# Designing a nanobody against an MPN domain-containing protein

The target is an MPN domain-containing protein from *Novosphingobium arvoryzae*, and the binder is a nanobody. Every complex here is a computed model, and every verdict on binding is a prediction drawn from such models, not a measurement.

Target sequence: MRWTEKKPDFMPADIEAGFRSMGFLECLYVLNKFRSKPVIVLQRSVIDDVNEHLEKRNVEMGGLLLGRVFQDEDCPSDFFVTVEKGVQSSTFSSTSVSLEMSADVWDAAREQGVEGQYVVGWYHSHPNLGAFFSGTDRHTQRSFFNHRHSIGLVIDPIRNERKFFMGPESEELPVEHIVQL

Starting design: QVQLVESGGGSVQAGGSLRLSCAASGNISIIYLMGWFRQGPGKEREGVASINTRSGYTYYTDSVKGRFTISQDNAKNTIYLQMNSLKPEDTAMYFCAGDRGWLGGPADPEGYDYWGRGTQVTVSS

Backbone model:
Amino acid sequence: MRWTEKKPDFMPADIEAGFRSMGFLECLYVLNKFRSKPVIVLQRSVIDDVNEHLEKRNVEMGGLLLGRVFQDEDCPSDFFVTVEKGVQSSTFSSTSVSLEMSADVWDAAREQGVEGQYVVGWYHSHPNLGAFFSGTDRHTQRSFFNHRHSIGLVIDPIRNERKFFMGPESEELPVEHIVQL
Amino acid sequence: QVQLVESGGGSVQAGGSLRLSCAASGNISIIYLMGWFRQGPGKEREGVASINTRSGYTYYTDSVKGRFTISQDNAKNTIYLQMNSLKPEDTAMYFCAGDRGWLGGPADPEGYDYWGRGTQVTVSS
């Protein structure tokens, strides 16, 4: 099952609405990071849930990321993406990551998403291999997570390494692009 | 909320040993990486050693490999830094740090969310 063929049109919200939806200190942190656009805003609960998911087994595991995109109407390249929920896949294999996440994770994303949330990316683990995007990972990103805001997140939960990539070309975003809330 | 409290600092002659402790309290279930950093006079803060509290994976900066050992006691929510064969260059304020999130690597201070106040280590020649 492929999300990109059946999903409704993506509709970014106004960037001011995004800032109004967060507290004062969070706004300051995001604004300070905006010198390093685009910005990824990670909800604390997502970080905790993904960490708990990935520590359960020392095999490749993964899932989808749900959230929202906020962009400046006059300058659409000025945007930030919120990551609000992780949706765990019940199966995941490095040899099939580009072809298959289980159909249940895409169904779960539709069931767990609330109004205004979209699939904004994916995550997966490389236990004790380091955090990197393989050729297979890059093909998956280009094929299924190909909006310019689409997040690819790779984690090595053993070494405590992680990297964020964005867009169909898997451009790495260094840590100055990331805010944890 | 996580609190980190260091202890065990002090003065020692070159070649001596010290053991630092860092006790963690509060919502420590969200901490997956703990480590030691140090800052010498006029220098930037640098990573010394770290340990993944789940996997036990350790990291050491090159200048302390073979001399320092990081370990943990999960029953006490405490990490330790055993420092042997101390040199005057090891003189610094030593800080305990904890990482709940996904920013930075084990030696990158920007990636750690929680910090202790530090404990002074002075190594005299």

Residues are numbered sequentially along each chain. In the starting model, all three binder loops touch the target. In CDR1, Tyr32 rests against the target's Asn51 and Glu55 and hydrogen-bonds to Glu55, while Leu33 packs on Asn160. In CDR2, Asn52 and Ser55 hydrogen-bond to the target's backbone around Pro157 and Ile158, Arg54 forms a salt bridge with Glu55, and Tyr57 covers Ile158 and Arg159. In CDR3, Arg100 pairs with Asp48 but lies close to the like-charged Arg44. Trp102 fills a mostly greasy patch that includes Leu42, Ile47 and Leu153, and Leu103 sits on Val175, Ile178 and Gln180.

Each new design is compared with the working design, the best so far. Swaps predicted to help are kept; otherwise the working design stays as it was.

## p.Tyr32Arg

Q: Would swapping the working design for the p.Tyr32Arg variant improve our predicted hit against the target?

A: Yes, an improvement is predicted, and the swap is kept. In CDR1, Arg32 still packs on the target's Asn51 and Glu55, but a salt bridge to Glu55 replaces Tyr32's hydrogen bond. Binder Trp102 loses its contacts with Arg162 and Gln180. A positive charge facing an acidic residue probably outweighs that loss.

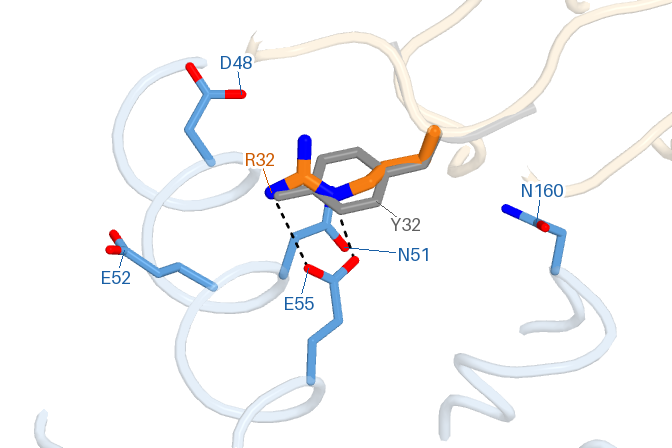
Close-up of p.Tyr32Arg, old side chain gray and new one orange, with target residues Asp48, Asn51, Glu52, Glu55 and Asn160 in blue. Dashes in these pictures mark polar contacts in a single prediction; the text counts only contacts that most of the models share.

## p.Leu33Tyr, p.Tyr59Glu and p.Trp102Arg

Q: When you have a moment, how does the design with p.Leu33Tyr, p.Tyr59Glu and p.Trp102Arg compare with the working design in predicted affinity?

A: It is predicted to outperform it, and all three swaps are kept. In CDR1, Leu33 only packed on the target's Asn160; Tyr33 adds packing on Pro157 and a hydrogen bond to its backbone. In CDR2, Tyr59 had no steady contact, and Glu59 lies near the like-charged Glu161. In CDR3, Trp102 gives up its broad greasy patch, and Arg102 forms a salt bridge with Asp48, though it sits close to Arg44. Binder Asp99 also gains a hydrogen bond to Asn160. The new charge pair and polar contacts may explain the gain, but the swaps share the credit.

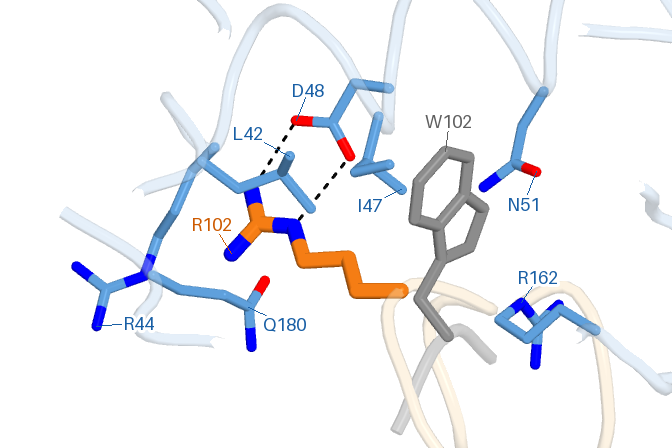
Close-up of p.Trp102Arg, with target residues Leu42, Arg44, Ile47, Asp48, Asn51, Arg162 and Gln180.

## p.Leu103Trp

Q: Does p.Leu103Trp affect how the binder is predicted to bind the target?

A: It seems to: predicted binding weakens greatly, and the swap is dropped. In CDR3, Leu103 packs on the target's Phe164, Val175, Ile178 and Gln180. Trp103 shifts towards Leu42, Ile47, Val50, Leu153 and Ile155, and hydrogen-bonds to Asn51. That is a longer list of contacts, so the contacts alone don't explain the drop.

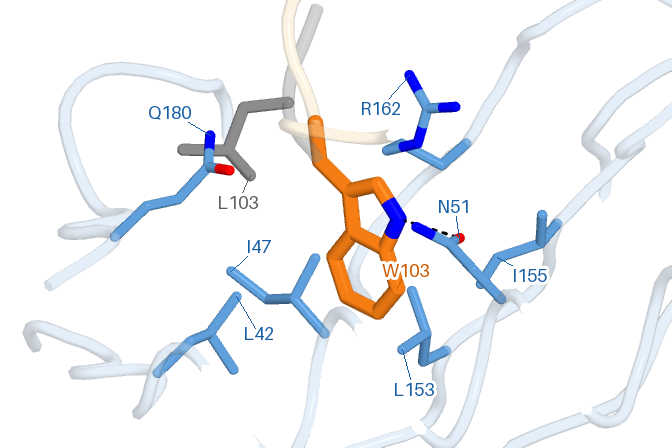
Close-up of p.Leu103Trp, with target residues Leu42, Ile47, Asn51, Leu153, Ile155, Arg162 and Gln180.

## p.Tyr57Phe, p.Leu103Thr and p.Gly105Ser

Q: How would p.Tyr57Phe, p.Leu103Thr and p.Gly105Ser together change the binder's engagement with the target?

A: They are predicted to weaken it greatly, so none is kept. Tyr57, in CDR2, covers the target's Ile158 and Arg159; in CDR3, Leu103 holds its greasy patch and Gly105 just grazes Asn160. The model can't place the new design reliably, so its contacts are unknown. Thr103 is smaller and more polar than leucine, which may suit that patch less well, but no single swap can be blamed.

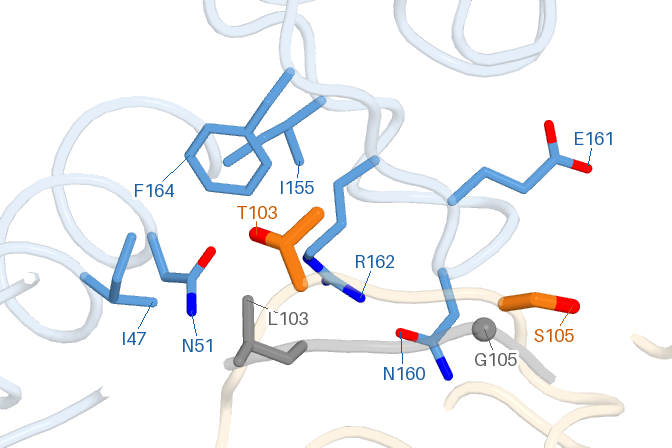
Close-up of p.Leu103Thr and p.Gly105Ser, laid onto the earlier design's pose, with target residues Ile47, Asn51, Ile155, Asn160, Glu161, Arg162 and Phe164.

## p.Asn52Phe, p.Arg54Leu and p.Arg102Glu

Q: Do p.Asn52Phe, p.Arg54Leu and p.Arg102Glu improve predicted binding, or are they a liability?

A: Together they are predicted to be a serious liability, and the working design stands. In CDR2, Asn52 hydrogen-bonds to the target's backbone at Pro157 and Ile158, and Arg54 pairs with Glu55. In CDR3, Arg102 pairs with Asp48. No trustworthy placement emerges for the new side chains. The likely trouble is charge: Leu54 cannot pair with Glu55, and Glu102 would bring a negative charge towards Asp48.

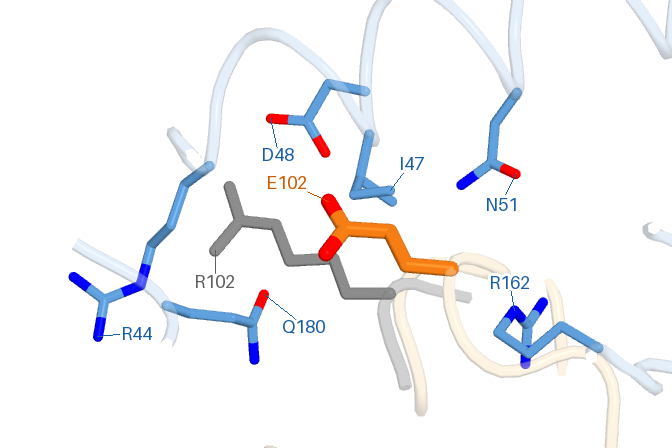
Close-up of p.Arg102Glu, laid onto the earlier design's pose, with target residues Arg44, Ile47, Asp48, Asn51, Arg162 and Gln180.

## p.Tyr57Val and p.Leu103Trp

Q: True or false: p.Tyr57Val combined with p.Leu103Trp strengthens predicted binding to the target.

A: False; predicted binding gets much weaker, and both swaps are dropped. Tyr57 lies over the target's Ile158 and Arg159, and the smaller Val57 could cover less of them. Trp103 was also predicted to do badly on its own, so this pair says little about Val57. The model settles on no dependable pose.

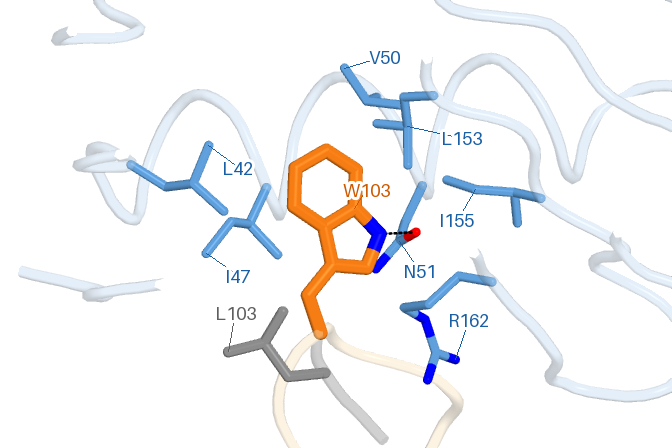
Close-up of p.Leu103Trp, with target residues Leu42, Ile47, Val50, Asn51, Leu153, Ile155 and Arg162.

## p.Leu103Ile, p.Gly104Leu and p.Tyr112Asn

Q: Would swapping the working design for one with p.Leu103Ile, p.Gly104Leu and p.Tyr112Asn improve our predicted hit?

A: No, a large setback is predicted, and the swaps go no further. All three sit in CDR3. Gly104 makes a backbone hydrogen bond to the target's Arg162, while Tyr112 merely brushes Asn160. Ile103 is as greasy as leucine, so lost greasiness there can't be the reason. Adding a bulky side chain at Gly104 may be, but the pose is too uncertain to tell.

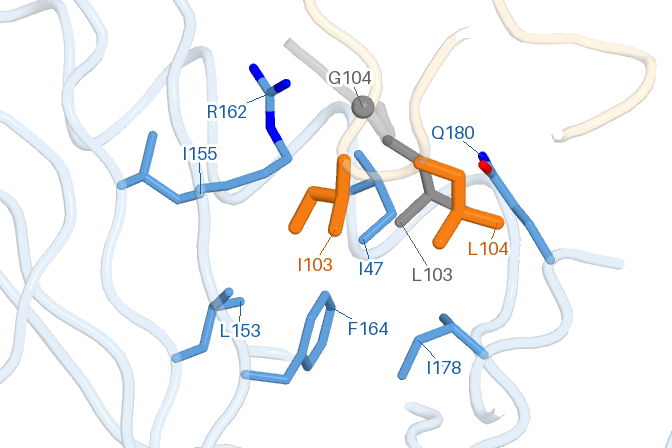
Close-up of p.Leu103Ile and p.Gly104Leu, with target residues Ile47, Leu153, Ile155, Arg162, Phe164, Ile178 and Gln180.

## p.Arg100Tyr

Q: I would like to know how the p.Arg100Tyr variant compares with the working design in predicted affinity for the target.

A: It is predicted to fall far short, and the swap is dropped. In this model, Arg100 of CDR3 makes only a glancing contact with the target's Asn51, and Tyr100 does the same. The listed contacts therefore don't explain the loss.

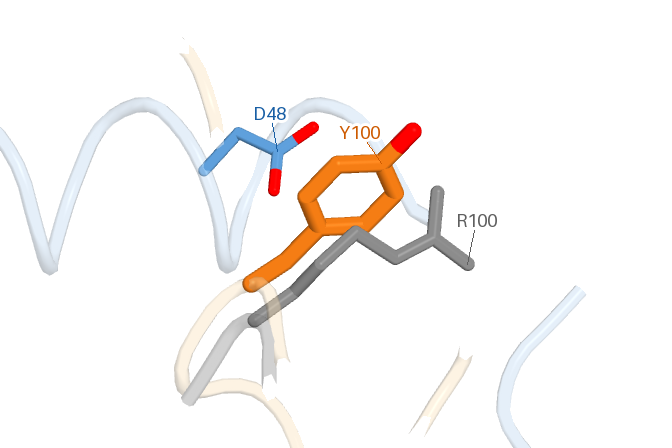
Close-up of p.Arg100Tyr, with target residue Asp48.

## p.Arg100Gly

Q: Does p.Arg100Gly affect how the binder is predicted to bind the target?

A: It seems to: predicted binding weakens greatly, and Arg100 stays. Glycine removes the side chain altogether, and the model finds no reliable pose. Like tyrosine, glycine lacks arginine's positive charge, which may matter near the target's acidic Asp48, though Arg100's slight contact with Asn51 doesn't show it.

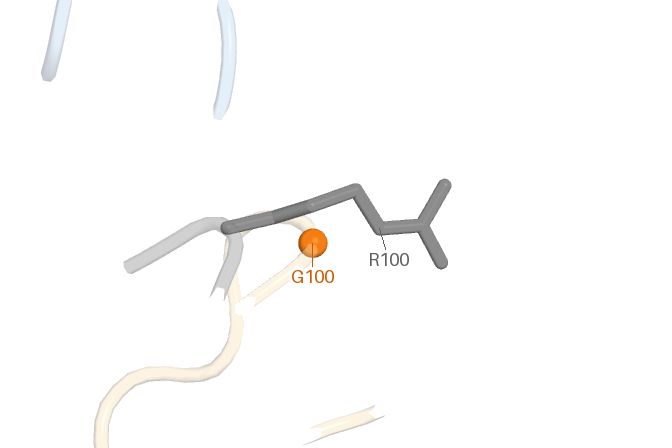
Close-up of p.Arg100Gly, laid onto the earlier design's pose, with no target residue close enough to be drawn.

## p.Tyr33Gln, p.Asp99Glu and p.Gly104Asn

Q: How would p.Tyr33Gln, p.Asp99Glu and p.Gly104Asn change the binder's predicted engagement with the target?

A: They are predicted to weaken it greatly, and all three are dropped. In CDR1, Gln33 hydrogen-bonds to the target's Asn160 but loses Tyr33's contacts with Pro157. In CDR3, Glu99 keeps Asp99's bond to Asn160, and Asn104 even gains contacts with Val175 and Gln180. Meanwhile, binder Arg102 loses its salt bridge with Asp48, a plausible cost, though no one swap can be singled out.

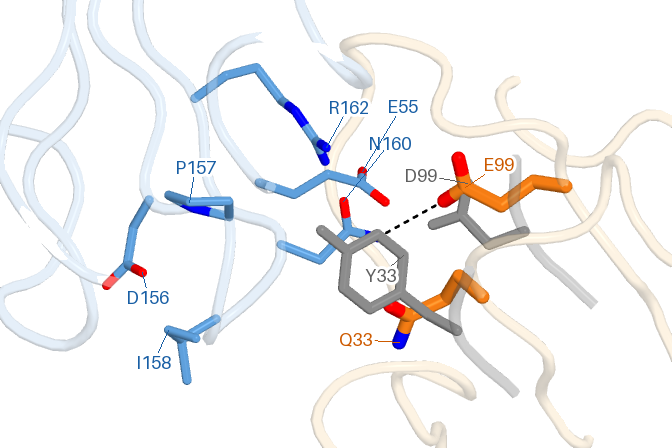
Close-up of p.Tyr33Gln and p.Asp99Glu, with target residues Glu55, Asp156, Pro157, Ile158, Asn160 and Arg162.

## p.Tyr57Arg, p.Glu59Trp and p.Gly104Leu

Q: Do p.Tyr57Arg, p.Glu59Trp and p.Gly104Leu improve predicted binding, or are they a liability?

A: A severe liability, by prediction, so the working design is unchanged. In CDR2, Tyr57 packs on the target's Ile158 and Arg159, and Glu59 sits near Glu161. In CDR3, Gly104 bonds through its backbone to Arg162. No clear pose shows what replaces these contacts. Arg57 might be repelled by the like-charged Arg159, but the swaps were not separated.

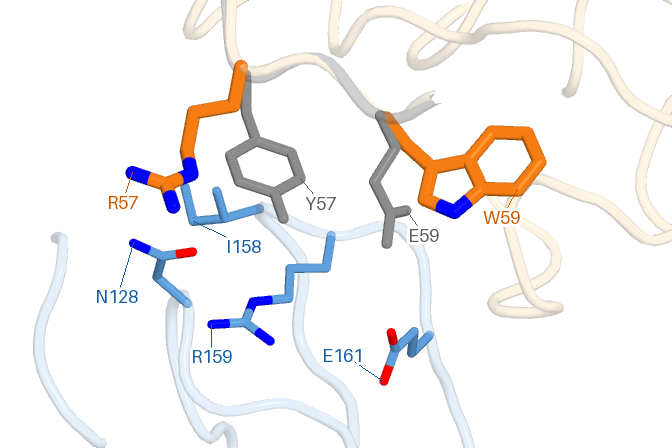
Close-up of p.Tyr57Arg and p.Glu59Trp, laid onto the earlier design's pose, with target residues Asn128, Ile158, Arg159 and Glu161.

## p.Tyr33Arg, p.Gly104Arg and p.Pro106Glu

Q: True or false: p.Tyr33Arg, p.Gly104Arg and p.Pro106Glu together strengthen predicted binding to the target.

A: False; predicted binding becomes far weaker, and none is kept. Tyr33 of CDR1 and Pro106 of CDR3 both pack on the target's Asn160, and Gly104 contributes its backbone bond to Arg162. The modelled pose is unsure. Arg104 would place a positive charge near Arg162, a possible source of repulsion, but the blame can't be divided.

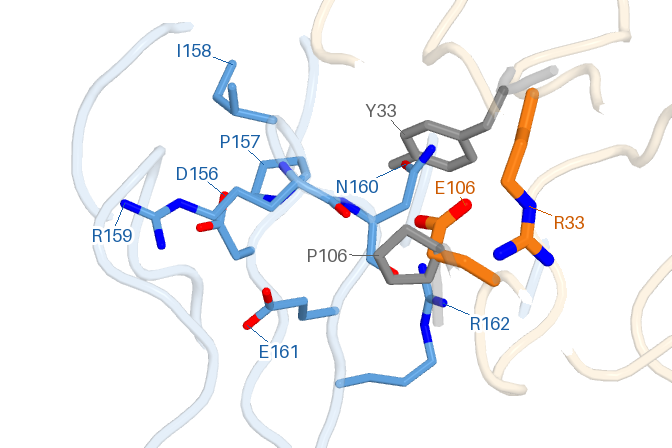
Close-up of p.Tyr33Arg and p.Pro106Glu, with target residues Asp156, Pro157, Ile158, Arg159, Asn160, Glu161 and Arg162.

## p.Tyr33Phe and p.Leu103Ala

Q: Would swapping the working design for one with p.Tyr33Phe and p.Leu103Ala improve our predicted hit?

A: No, a large setback is predicted, and both swaps are dropped. Phe33 stays aromatic but lacks tyrosine's hydroxyl, so its side chain cannot make the hydrogen bond to the target's Pro157 backbone. Ala103 is too small to cover Leu103's patch as fully. Either could contribute; the new pose is unresolved.

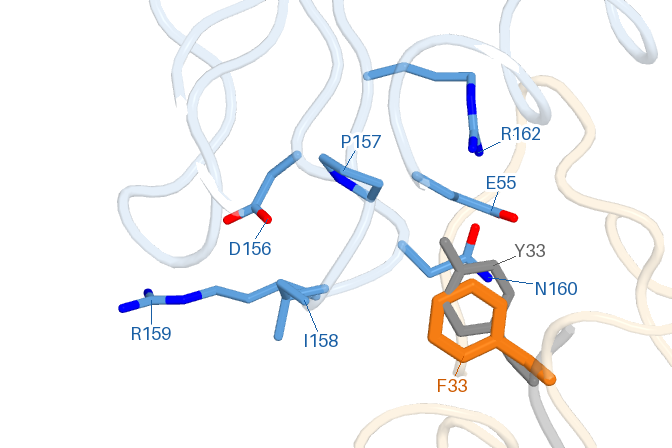
Close-up of p.Tyr33Phe, with target residues Glu55, Asp156, Pro157, Ile158, Arg159, Asn160 and Arg162.

## p.Arg32Gln, p.Arg54Tyr and p.Leu103Tyr

Q: How does the design with p.Arg32Gln, p.Arg54Tyr and p.Leu103Tyr compare with the working design in predicted affinity?

A: It is predicted to fall far short, so Arg32, Arg54 and Leu103 all remain. Arg32 in CDR1 and Arg54 in CDR2 both form salt bridges with the target's Glu55. Neither glutamine nor tyrosine carries the positive charge needed, which probably hurts. Tyr103 changes the CDR3 contact too, and the model offers no firm pose.

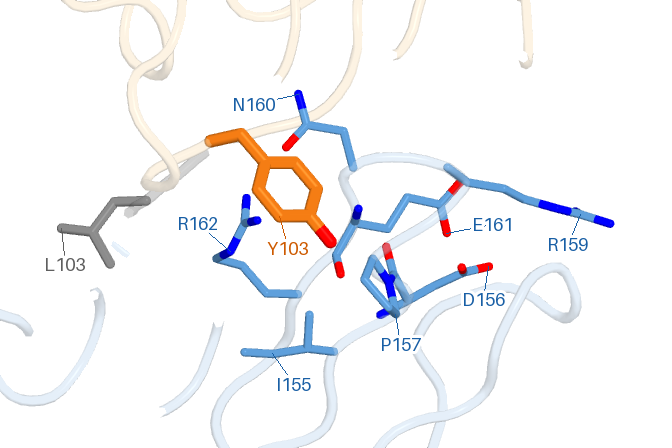
Close-up of p.Leu103Tyr, laid onto the earlier design's pose, with target residues Ile155, Asp156, Pro157, Arg159, Asn160, Glu161 and Arg162.

## p.Gly104Trp, p.Gly105Phe and p.Pro106Arg

Q: Do p.Gly104Trp, p.Gly105Phe and p.Pro106Arg affect how the binder is predicted to bind the target?

A: They seem to: predicted binding weakens greatly, and the swaps are abandoned. In this stretch of CDR3, Gly104 bonds through its backbone to the target's Arg162, Gly105 skims Asn160, and Pro106 packs on Asn160. Two large aromatic rings in place of glycines may simply need more room than there is. The pose is too unclear to confirm it.

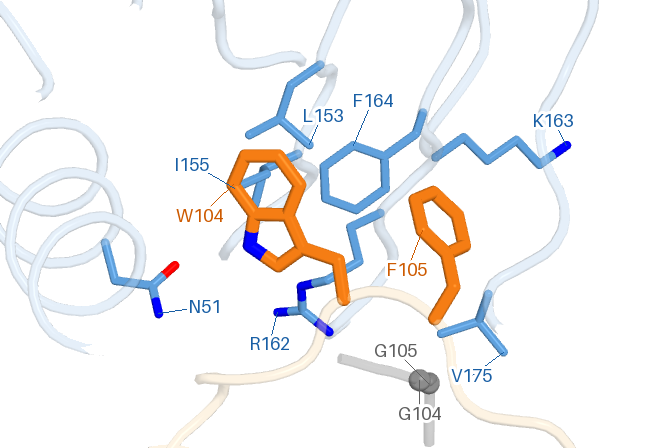
Close-up of p.Gly104Trp and p.Gly105Phe, laid onto the earlier design's pose, with target residues Asn51, Leu153, Ile155, Arg162, Lys163, Phe164 and Val175.

## p.Ile30Ser and p.Ala107Phe

Q: How would p.Ile30Ser and p.Ala107Phe change the binder's predicted engagement with the target?

A: They are predicted to strengthen it, and both are kept. Yet neither Ile30 in CDR1 nor Ala107 in CDR3 has a steady contact with the target, and neither do Ser30 and Phe107. The contacts offer no explanation, and the two swaps cannot be told apart.

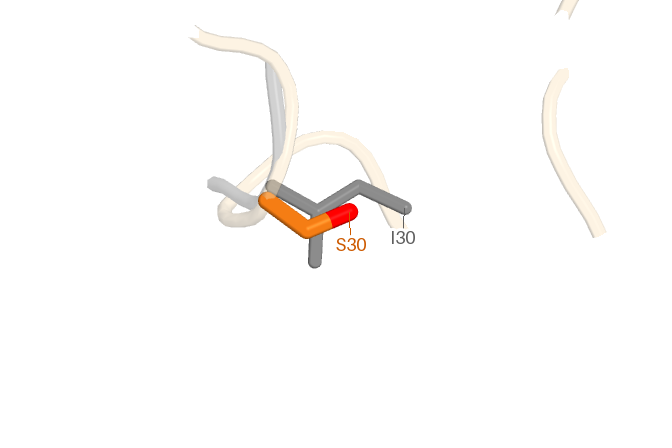
Close-up of p.Ile30Ser, with no target residue close enough to be drawn.

## p.Asp99Ser, p.Leu103His and p.Gly105Ser

Q: Do p.Asp99Ser, p.Leu103His and p.Gly105Ser improve predicted binding, or are they a liability?

A: Together they are predicted to be a heavy liability, and all are dropped. In CDR3, Asp99 hydrogen-bonds to the target's Asn160, and Leu103 packs on Phe164, Ile178 and Gln180. His103 is more polar than leucine and may suit Phe164 and Ile178 less well. With no settled pose, the share of each swap stays open.

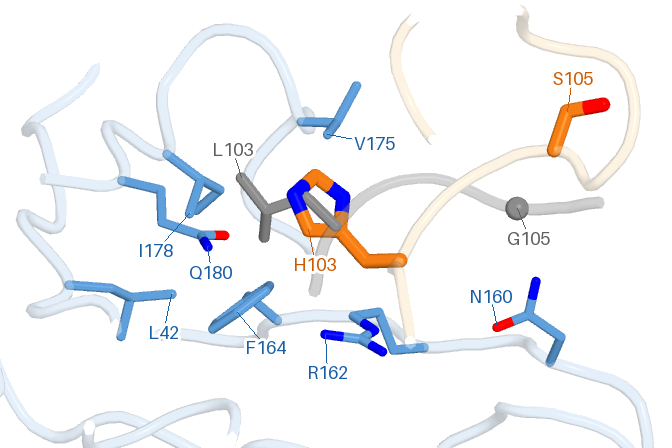
Close-up of p.Leu103His and p.Gly105Ser, with target residues Leu42, Asn160, Arg162, Phe164, Val175, Ile178 and Gln180.

## p.Tyr33Trp

Q: True or false: p.Tyr33Trp strengthens predicted binding to the target.

A: False; predicted binding gets much weaker, and Tyr33 stays. Trp33 still packs on the target's Asn160 and adds Ile158 and Arg159, but it loses both the packing on Pro157 and the hydrogen bond to its backbone. As this swap was made alone, it suggests that Tyr33's contacts with Pro157 matter more than extra aromatic surface.

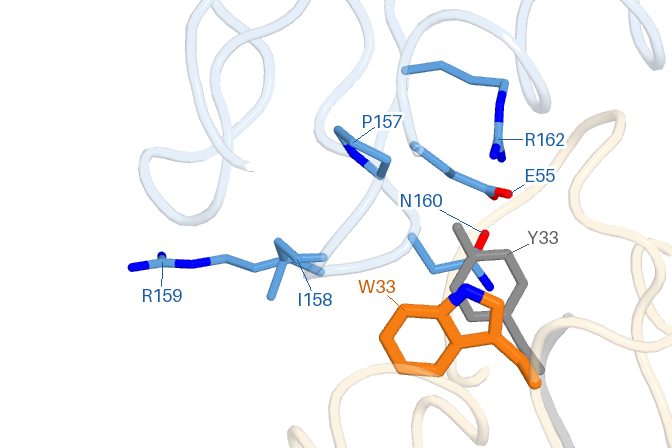
Close-up of p.Tyr33Trp, with target residues Glu55, Pro157, Ile158, Arg159, Asn160 and Arg162.

## The final design

The best design overall carries p.Ile30Ser, p.Tyr32Arg, p.Leu33Tyr, p.Tyr59Glu, p.Trp102Arg and p.Ala107Phe. It is predicted to bind far better than the starting design, and the model is confident of its interface.

Final design: QVQLVESGGGSVQAGGSLRLSCAASGNISSIRYMGWFRQGPGKEREGVASINTRSGYTEYTDSVKGRFTISQDNAKNTIYLQMNSLKPEDTAMYFCAGDRGRLGGPFDPEGYDYWGRGTQVTVSS

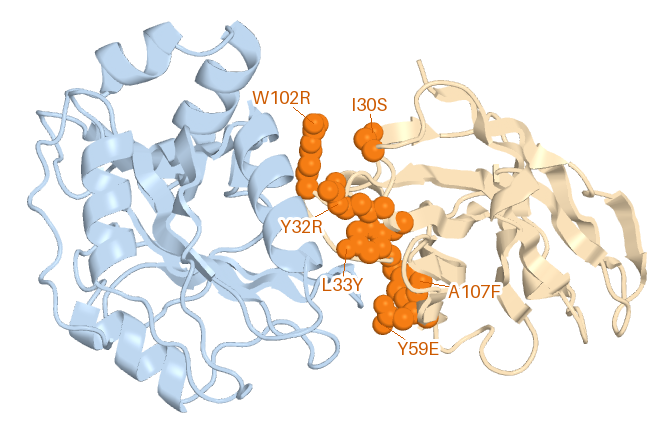
The whole final complex, target pale blue and binder pale orange, with the side chains that differ from the start as orange spheres.

## What this target wants from a binder

The predictions favor positive charge opposite the target's acidic helix residues. Arg32 and Arg54 both pair with Glu55; the gain from Arg32 was isolated, while Arg54 was replaced only alongside other swaps. Arg100 and Arg102 pair with Asp48 in the final model. Each swap of Arg100 alone was predicted to be very costly, whereas Arg102 was only ever tested in company.

Position 33 favors tyrosine, which combines an aromatic ring with a hydrogen bond to the backbone of Pro157. Tryptophan alone was predicted to do much worse. Nearby, Asn52 bonds to the same stretch of backbone, Tyr57 covers Ile158 and Arg159, and Asp99 reaches Asn160. Keeping them is sensible, though their replacements were never tested singly.

Position 103 favors leucine against Phe164, Ile178 and Gln180. Every design that replaced it was predicted to be far worse, but only tryptophan was tried alone. Gly104 is best left small, with the same caution about grouped swaps.

What to avoid, then, is removing the arginines, putting an acidic residue near Asp48, or trading Tyr33 or Leu103 for a larger ring. The benefit seen with Ser30 and Phe107 is a reminder that some predicted gains arise away from the contacts and remain unexplained.